# Fitting a minibinder to a Rieske domain protein

Our target is a Rieske domain-containing protein from Thermoleophilia, possibly a single domain of it. The site is a set of strands and neighboring loops, where hydrophobic side chains lie alongside charged ones.

Here is the target: MSTIGSDRELRLAASALPPAGEIRMVELGRHRIGLFRVGDEVHALADRCPHRGAPLCSAGDVVTGIERRPDGRLELGPAGALVRCPWHKWDFDIASGECVVEPRLRVRRYPVRHDGDDVVVSLDGGLDRP

And here is our starting design, a helical minibinder of 76 residues: DLEEEKEKFLKKMKEEYGITKNQTYTLMNLIRKFGEKDFEEIKKLHVKIYGLKDEEKAFKAMDYIRKNGKPFFLNQ

Co-folded model of the target and the binder:
């Protein structure tokens, strides 16, 4: 019921969104998409690891990483901000889609916008551009 | 067979040190991202991420991973 829209958009009620640390799988046409909550933001990633095609979202895990502060010190990154590939354990930043250790590897991202009490995921190619 | 030797290494880490496969991959990913010069700081944060209670044992395990794990994680 929460998925009525065009072939290029998927509309979800806010109640259908995953809690932090969990992955909610949805489909939009032939696209298998993992939805994530990181902080107050919702992100959408393809269920396909760019390394070897593993089911990144449907079989992966949400994990917390380490980041370098502007002053050079290391610290814990945001809780649950990475998704770990089930096959080779590569970690991807959920917000940017970039692999932590190999930034040239990127998971496809799908635009997510809020529309009242709903969230809309789209196939807009603007976020996929190099 | 390198894949077989990697699984033996991961099993050893779990059985001997109580370090899971995911914890081992996390440490190697961090070393790859930040380099070895930050290794002492990485060890402390790794303990915090996983709530490891026996820091001395965990540090020994992480030193072992740094010294011996590179062949298994260089090809990605």
């Amino acid at each position: 019921m929460s998925t009525i829209g065009s072939d290029r958009e998927l509309r979800l009620a806010a109640s259908a969104l995953p809690p932090a640390g969990e992955i909610r799988m949805v489909e939009l046409g032939r696209h298998r998409i993992g939805l994530f909550r990181v902080g107050d933001e919702v992100h959408a990633l393809a269920d396909r690891c760019p390394h070897r095609g593993a089911p990144l979202c449907s079989a992966g895990d949400v994990v917390t990483g380490i980041e370098r502060r502007p002053d050079g010190r290391l610290e814990l990154g945001p809780a649950g901000a990475l998704v770990r590939c089930p096959w080779h354990k590569w970690d991807f930043d959920i917000a940017s889609g970039e692999c932590v250790v190999e930034p040239r590897l990127r998971v496809r991202r799908y635009p997510v916008r809020h529309d009242g009490d709903d969230v809309v995921v789209s196939l807009d190619g603007g976020l996929d551009r190099p | 067979d390198l894949e077989e030797e990697k699984e033996k290494f991961l099993k050893k880490m779990k059985e001997e040190y109580g370090i899971t496969k995911n914890q081992t991959y996390t440490l190697m990913n961090l070393i790859r991202k930040f380099g070895e010069k930050d290794f002492e700081e990485i060890k402390k944060l790794h303990v915090k991420i996983y709530g490891l209670k026996d820091e001395e044992k965990a540090f020994k395990a992480m030193d072992y991973i740094r010294k011996n794990g590179k062949p298994f994680f260089l090809n990605q």

Every structure and outcome we discuss is a computational prediction, with no laboratory measurement behind it.

At the start, the binder's helix 2 reaches target residues R84, K89, V100 and V101 and the strand around I66, while helix 3 lies against the target's I66, L74 and L76. Each trial makes replacements in the binder, starting from the running best, and we keep them only if the prediction improves.

## Helix 3 and its surroundings

Trial 1 is E41Y, in helix 3, where the glutamate rests against target L74 and hydrogen-bonds to its backbone. What follows for predicted binding is impairment. The variant cannot be placed reliably on the target, so we can only suspect that the bulky ring fits poorly beside that strand.

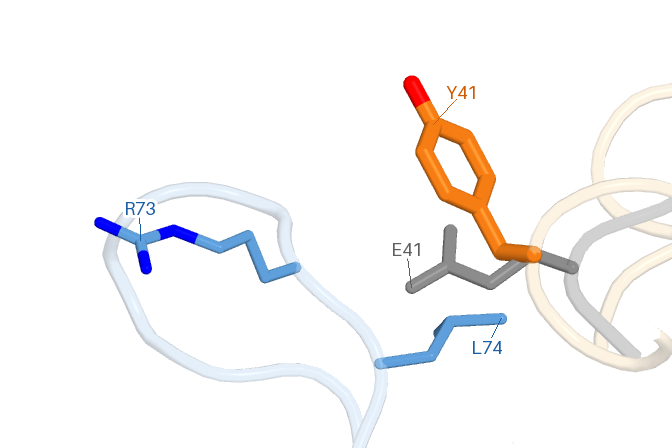
E41Y beside target R73 and L74, with the old side chain in gray, the new one in orange and target residues in blue. Dashes in these pictures mark polar contacts in a single prediction; the text counts only contacts that most of the models share.

Trial 2 is I49L, farther along helix 3, where the isoleucine touches target I66 and L76. In its presence, predicted binding appears greatly enhanced, and we carry it forward. The leucine sits against target T64 and L76. It is the same size as isoleucine but branches farther from the backbone, so the gain probably comes from shape, perhaps helped by leucine's preference for helices.

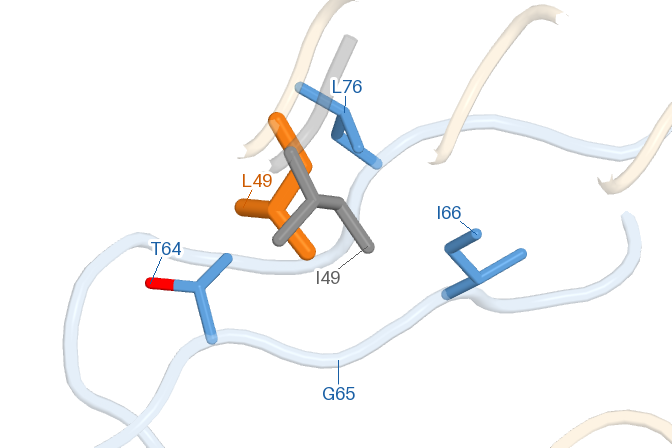
I49L among target T64, G65, I66 and L76.

Trial 3, E55K, reverses a charge in helix 4, at a position with no lasting target contact. The variant shows poorer predicted binding. The lysine finds no regular partner on the target either, so contacts don't explain this result.

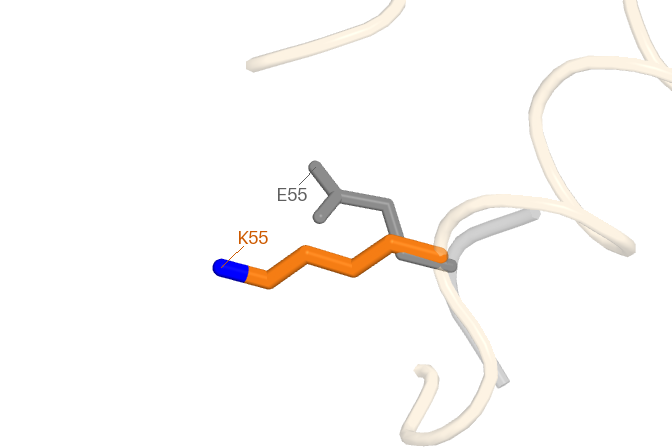
E55K, with no target residue near enough to draw.

Trial 4 is D38Y, in the loop before helix 3. The aspartate forms a salt bridge with target R68 and leans on target L74. As far as modelled binding goes, the replacement is detrimental. Tyrosine touches both residues and hydrogen-bonds to the arginine, which in this design may not make up for the lost charge pairing.

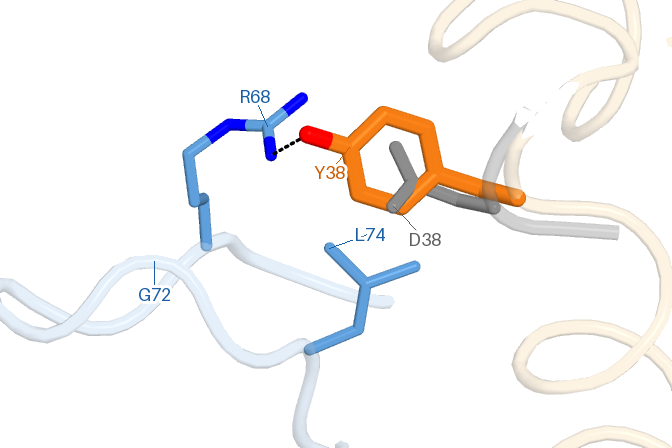
D38Y with target R68, G72 and L74.

## Along helix 2

Trial 5 combines N22S, N29I and R32Y. The binder's N22 makes a backbone hydrogen bond with target R84, its N29 bonds to target D91 and the K89 backbone, and its R32 lies against target V101. Judged against the running best, the trio confers greatly diminished predicted binding. No dependable pose emerges. Isoleucine cannot make the side-chain hydrogen bonds of N29, a plausible cause, but we cannot separate the three replacements.

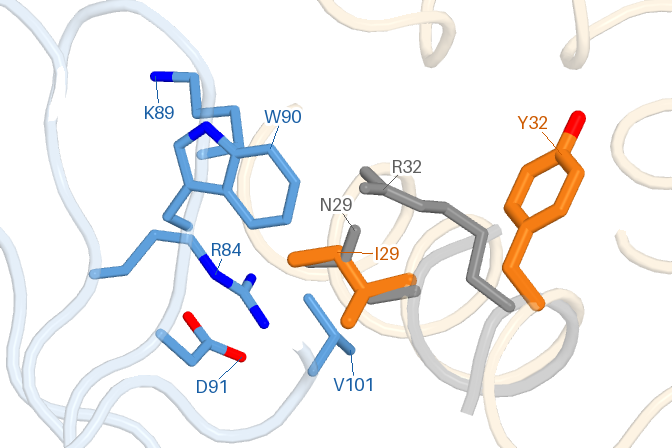
N29I and R32Y with target R84, K89, W90, D91 and V101.

In trial 6 the binder is changed by L30S, removing a leucine that rests on target I66. What follows is essentially no net effect on predicted binding, so we keep leucine. Serine only grazes I66, and binder K33 loses a hydrogen bond to that residue's backbone. Meanwhile, binder H46 comes into contact with I66, which may compensate.

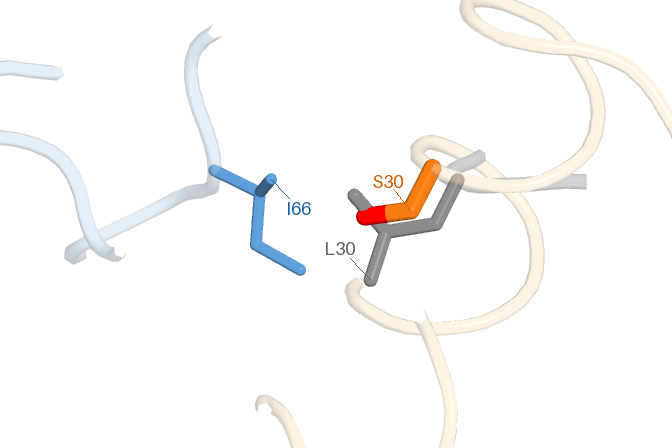
L30S next to target I66.

Trial 7, T26S, trims a methyl group from a threonine that hydrogen-bonds to target R84. With serine present, computed binding appears enhanced, and it joins the running best. The bond to R84 survives, binder Y50 now bonds to that arginine too, and binder Y25 meets target H88. However, the binder loses hydrogen bonds from N22, N29 and K33 to target R84, D91 and I66, respectively. Perhaps the smaller side chain lets the interface settle more comfortably overall.

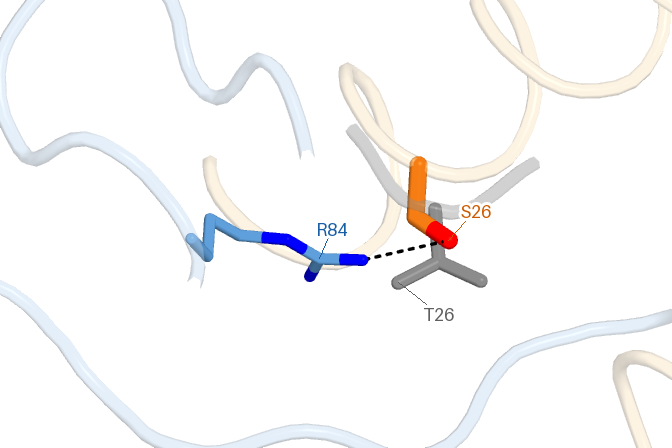
T26S next to target R84.

## Across helices 2 and 3

Trial 8 brings Y25M, E41D and L49V. Binder Y25 touches target H88 and K89, binder E41 touches target R73 and L74 and bonds to the latter's backbone, and binder L49 meets target T64 and L76. This variant shows poorer predicted binding. Methionine keeps the tyrosine's partners, and binder N29 gains a bond to the target's H88 backbone, but aspartate and valine hardly reach the target. Shortening those helix 3 side chains is a likely cost, though neither is tested alone.

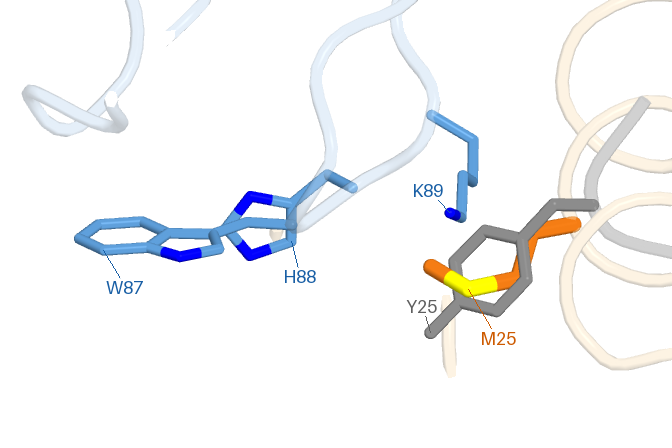
Y25M with target W87, H88 and K89.

Trial 9 combines N29I, R32E and D38I. The binder's N29 bonds to the target's K89 backbone, both N29 and R32 touch target V101, and D38 pairs with target R68. For predicted binding, the combination is severely detrimental. There is no trustworthy pose to inspect. Losing a hydrogen-bonding amide and a salt bridge together could explain it, and the charge reversal may contribute.

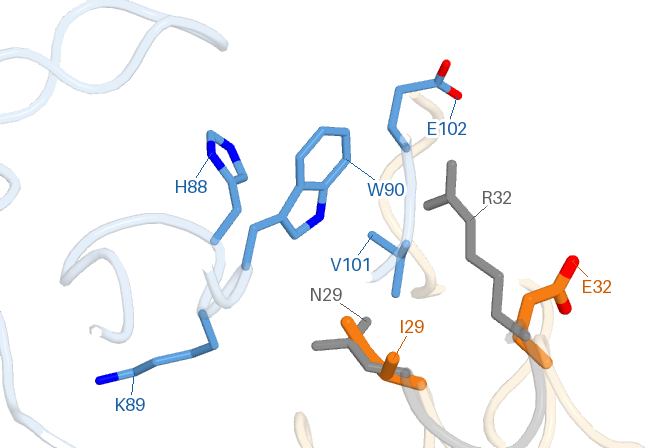
N29I and R32E, laid onto the earlier design's pose, with target H88, K89, W90, V101 and E102.

Trial 10 is H46L, in helix 3, where the histidine just brushes target I66. Against the running best, it confers diminished predicted binding. Leucine has no persistent target contact, and the binder shifts: helix 2 rearranges its bonds to target R84 and D91, while binder Y25 and E41 lose target H88 and R73, respectively. The histidine may help set the binder's orientation.

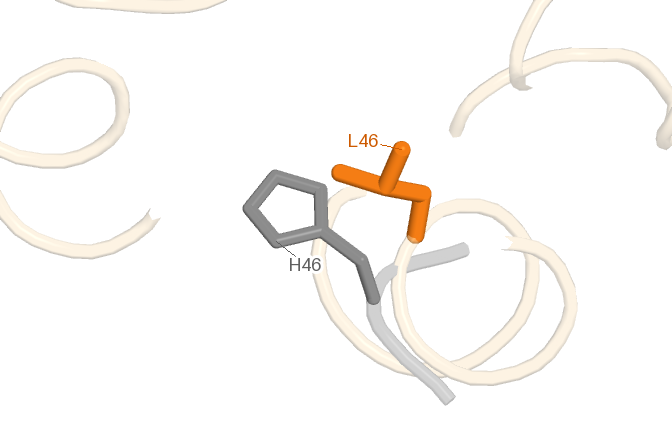
H46L, with the old binder laid onto the new pose and no target residue close enough to draw.

In trial 11 the binder is changed by N22S, L30S and R32A. The asparagine touches and hydrogen-bonds to target R84, the leucine rests on target I66, and the arginine on target V101. What follows is enhanced predicted binding, and all three go forward. Binder S22 holds R84 through backbone and side-chain bonds, S30 skims I66, and A32 still reaches V101. Binder N29 gains bonds to target D91 and its backbone, and Y25 trades target H88 for R84, although binder E41 and Y50 lose their links to target R73 and R84. Smaller side chains may seat helix 2 better, but no single replacement can take the credit.

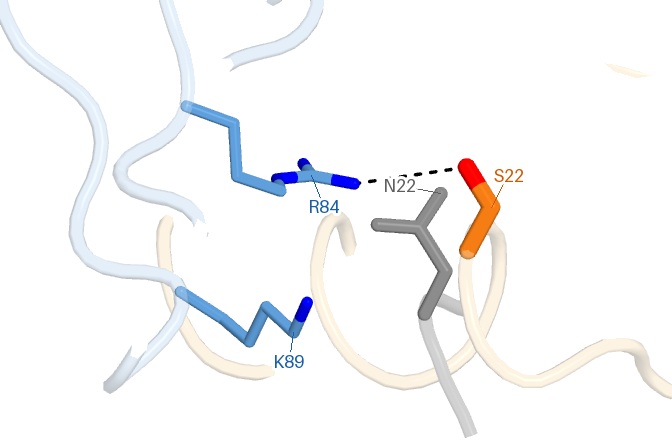
N22S with target R84 and K89.

## Behind and beside the contact face

Trial 12 is L27V, at a helix 2 position without sustained target contact. In its presence, predicted binding appears unaffected, and we keep leucine. Valine doesn't engage the target either, which probably explains the indifference.

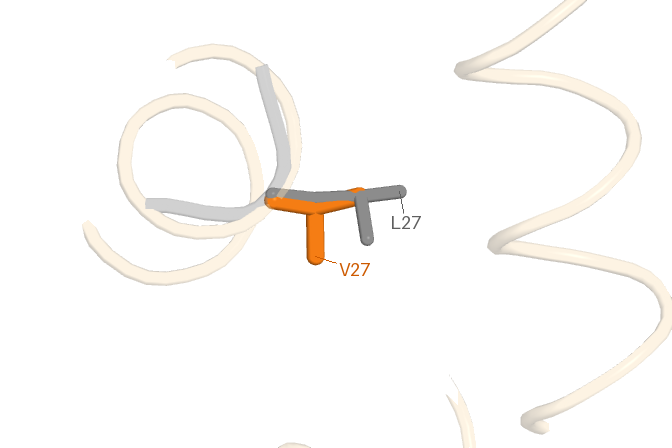
L27V, with no target residue within drawing range.

Trial 13, A61G, replaces a helix 4 alanine that has no regular partner on the target. The variant shows about the same predicted binding, so alanine stays. Glycine adds no contact, and although it can loosen a helix, no such cost is evident here.

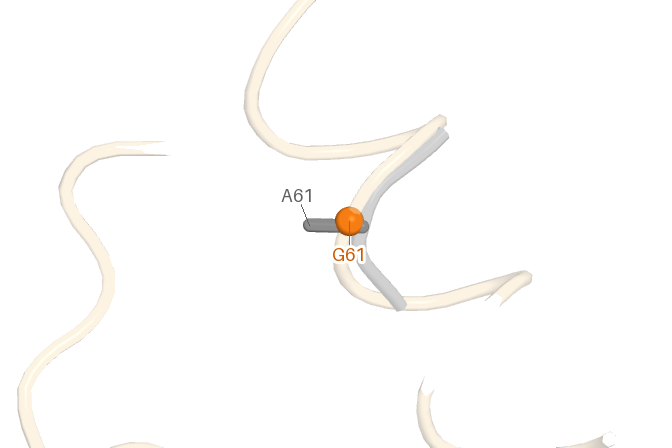
A61G, with no target residue near enough to show.

Trial 14 tries D38Y on the present running best, whose aspartate still pairs with target R68 and touches L74. As far as modelled binding goes, it is roughly neutral, and aspartate stays. Tyrosine makes the same contacts as in trial 4, but now binder K33 gains a bond to the target's I66 backbone, possibly offsetting the lost salt bridge.

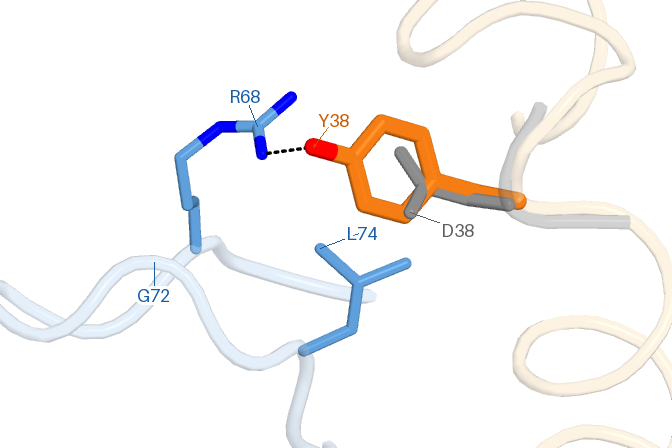
D38Y beside target R68, G72 and L74.

Trial 15 is F39L, in helix 3, where the phenylalanine makes no consistent target contact. Judged against the running best, it confers diminished predicted binding. Leucine also stays off the target, yet binder K48 loses touch with target L76. The ring may support helix 3 from within the binder.

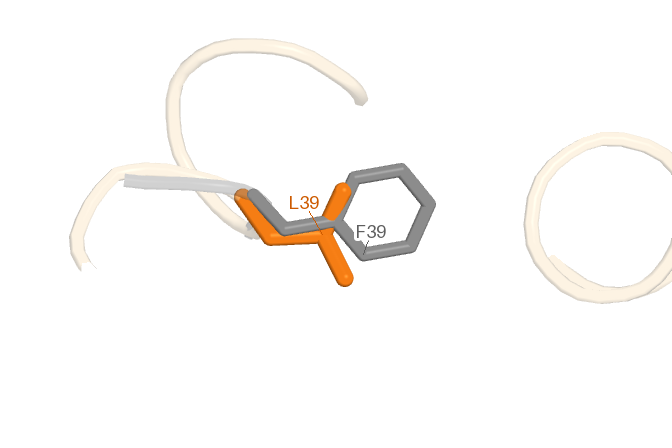
F39L, with no target residue close enough to include.

Trial 16 returns to E55K, with the glutamate still lacking a stable target contact. What follows is little net effect on predicted binding, and glutamate stays. Lysine again has no lasting partner, so contacts don't tell us why this differs from trial 3.

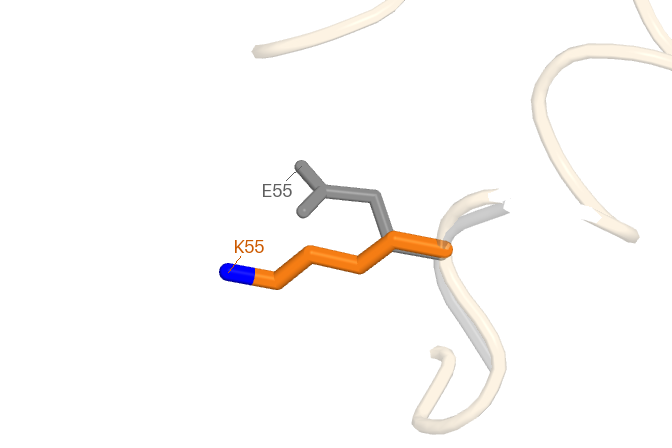
E55K, with no target residue in drawing range.

## The whole interface

The overall best comes from trial 11 and carries N22S, T26S, L30S, R32A and I49L. It is predicted to bind far better than the start, with a confidently modelled interface.

Its sequence is: DLEEEKEKFLKKMKEEYGITKSQTYSLMNSIAKFGEKDFEEIKKLHVKLYGLKDEEKAFKAMDYIRKNGKPFFLNQ

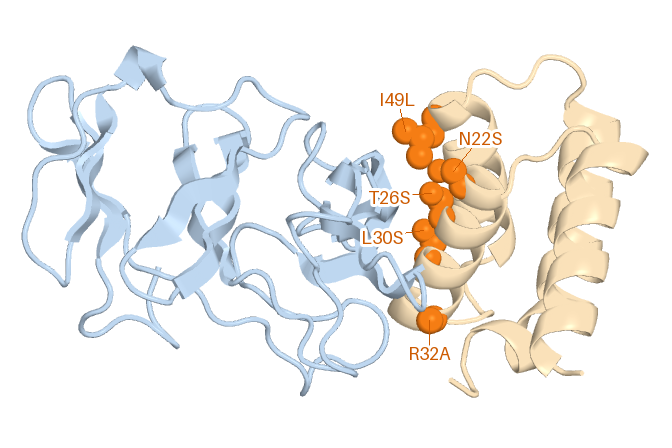
The final complex, with the target pale blue, the binder pale orange and side chains that differ from the start as orange spheres.

So what does this target want? Over its T64, I66, L74 and L76, the predictions favor hydrophobic side chains with the right reach and shape: the binder's F34, L45 and, on direct evidence, L49. Beside that patch, they favor glutamate at binder position 41, bonding to the strand's backbone, and aspartate at 38, opposite target R68.

Along helix 2, they favor serine at 26, facing target R84, and small residues at 22, 30 and 32 taken as a group. Asparagine at 29 supplies hydrogen bonds to target K89 and D91. The binder's F73 also lies against target K89, W90 and V101, and its Q76 meets target H51, R52 and H88, though no trial probes either.

Finally, the predictions argue against tyrosine at binder position 41, shortening 41 and 49 together, and leucine at 39 or 46, however little those two positions touch the target. They also suggest avoiding isoleucine at 29, which is never tested alone but appears in both of the largest predicted losses.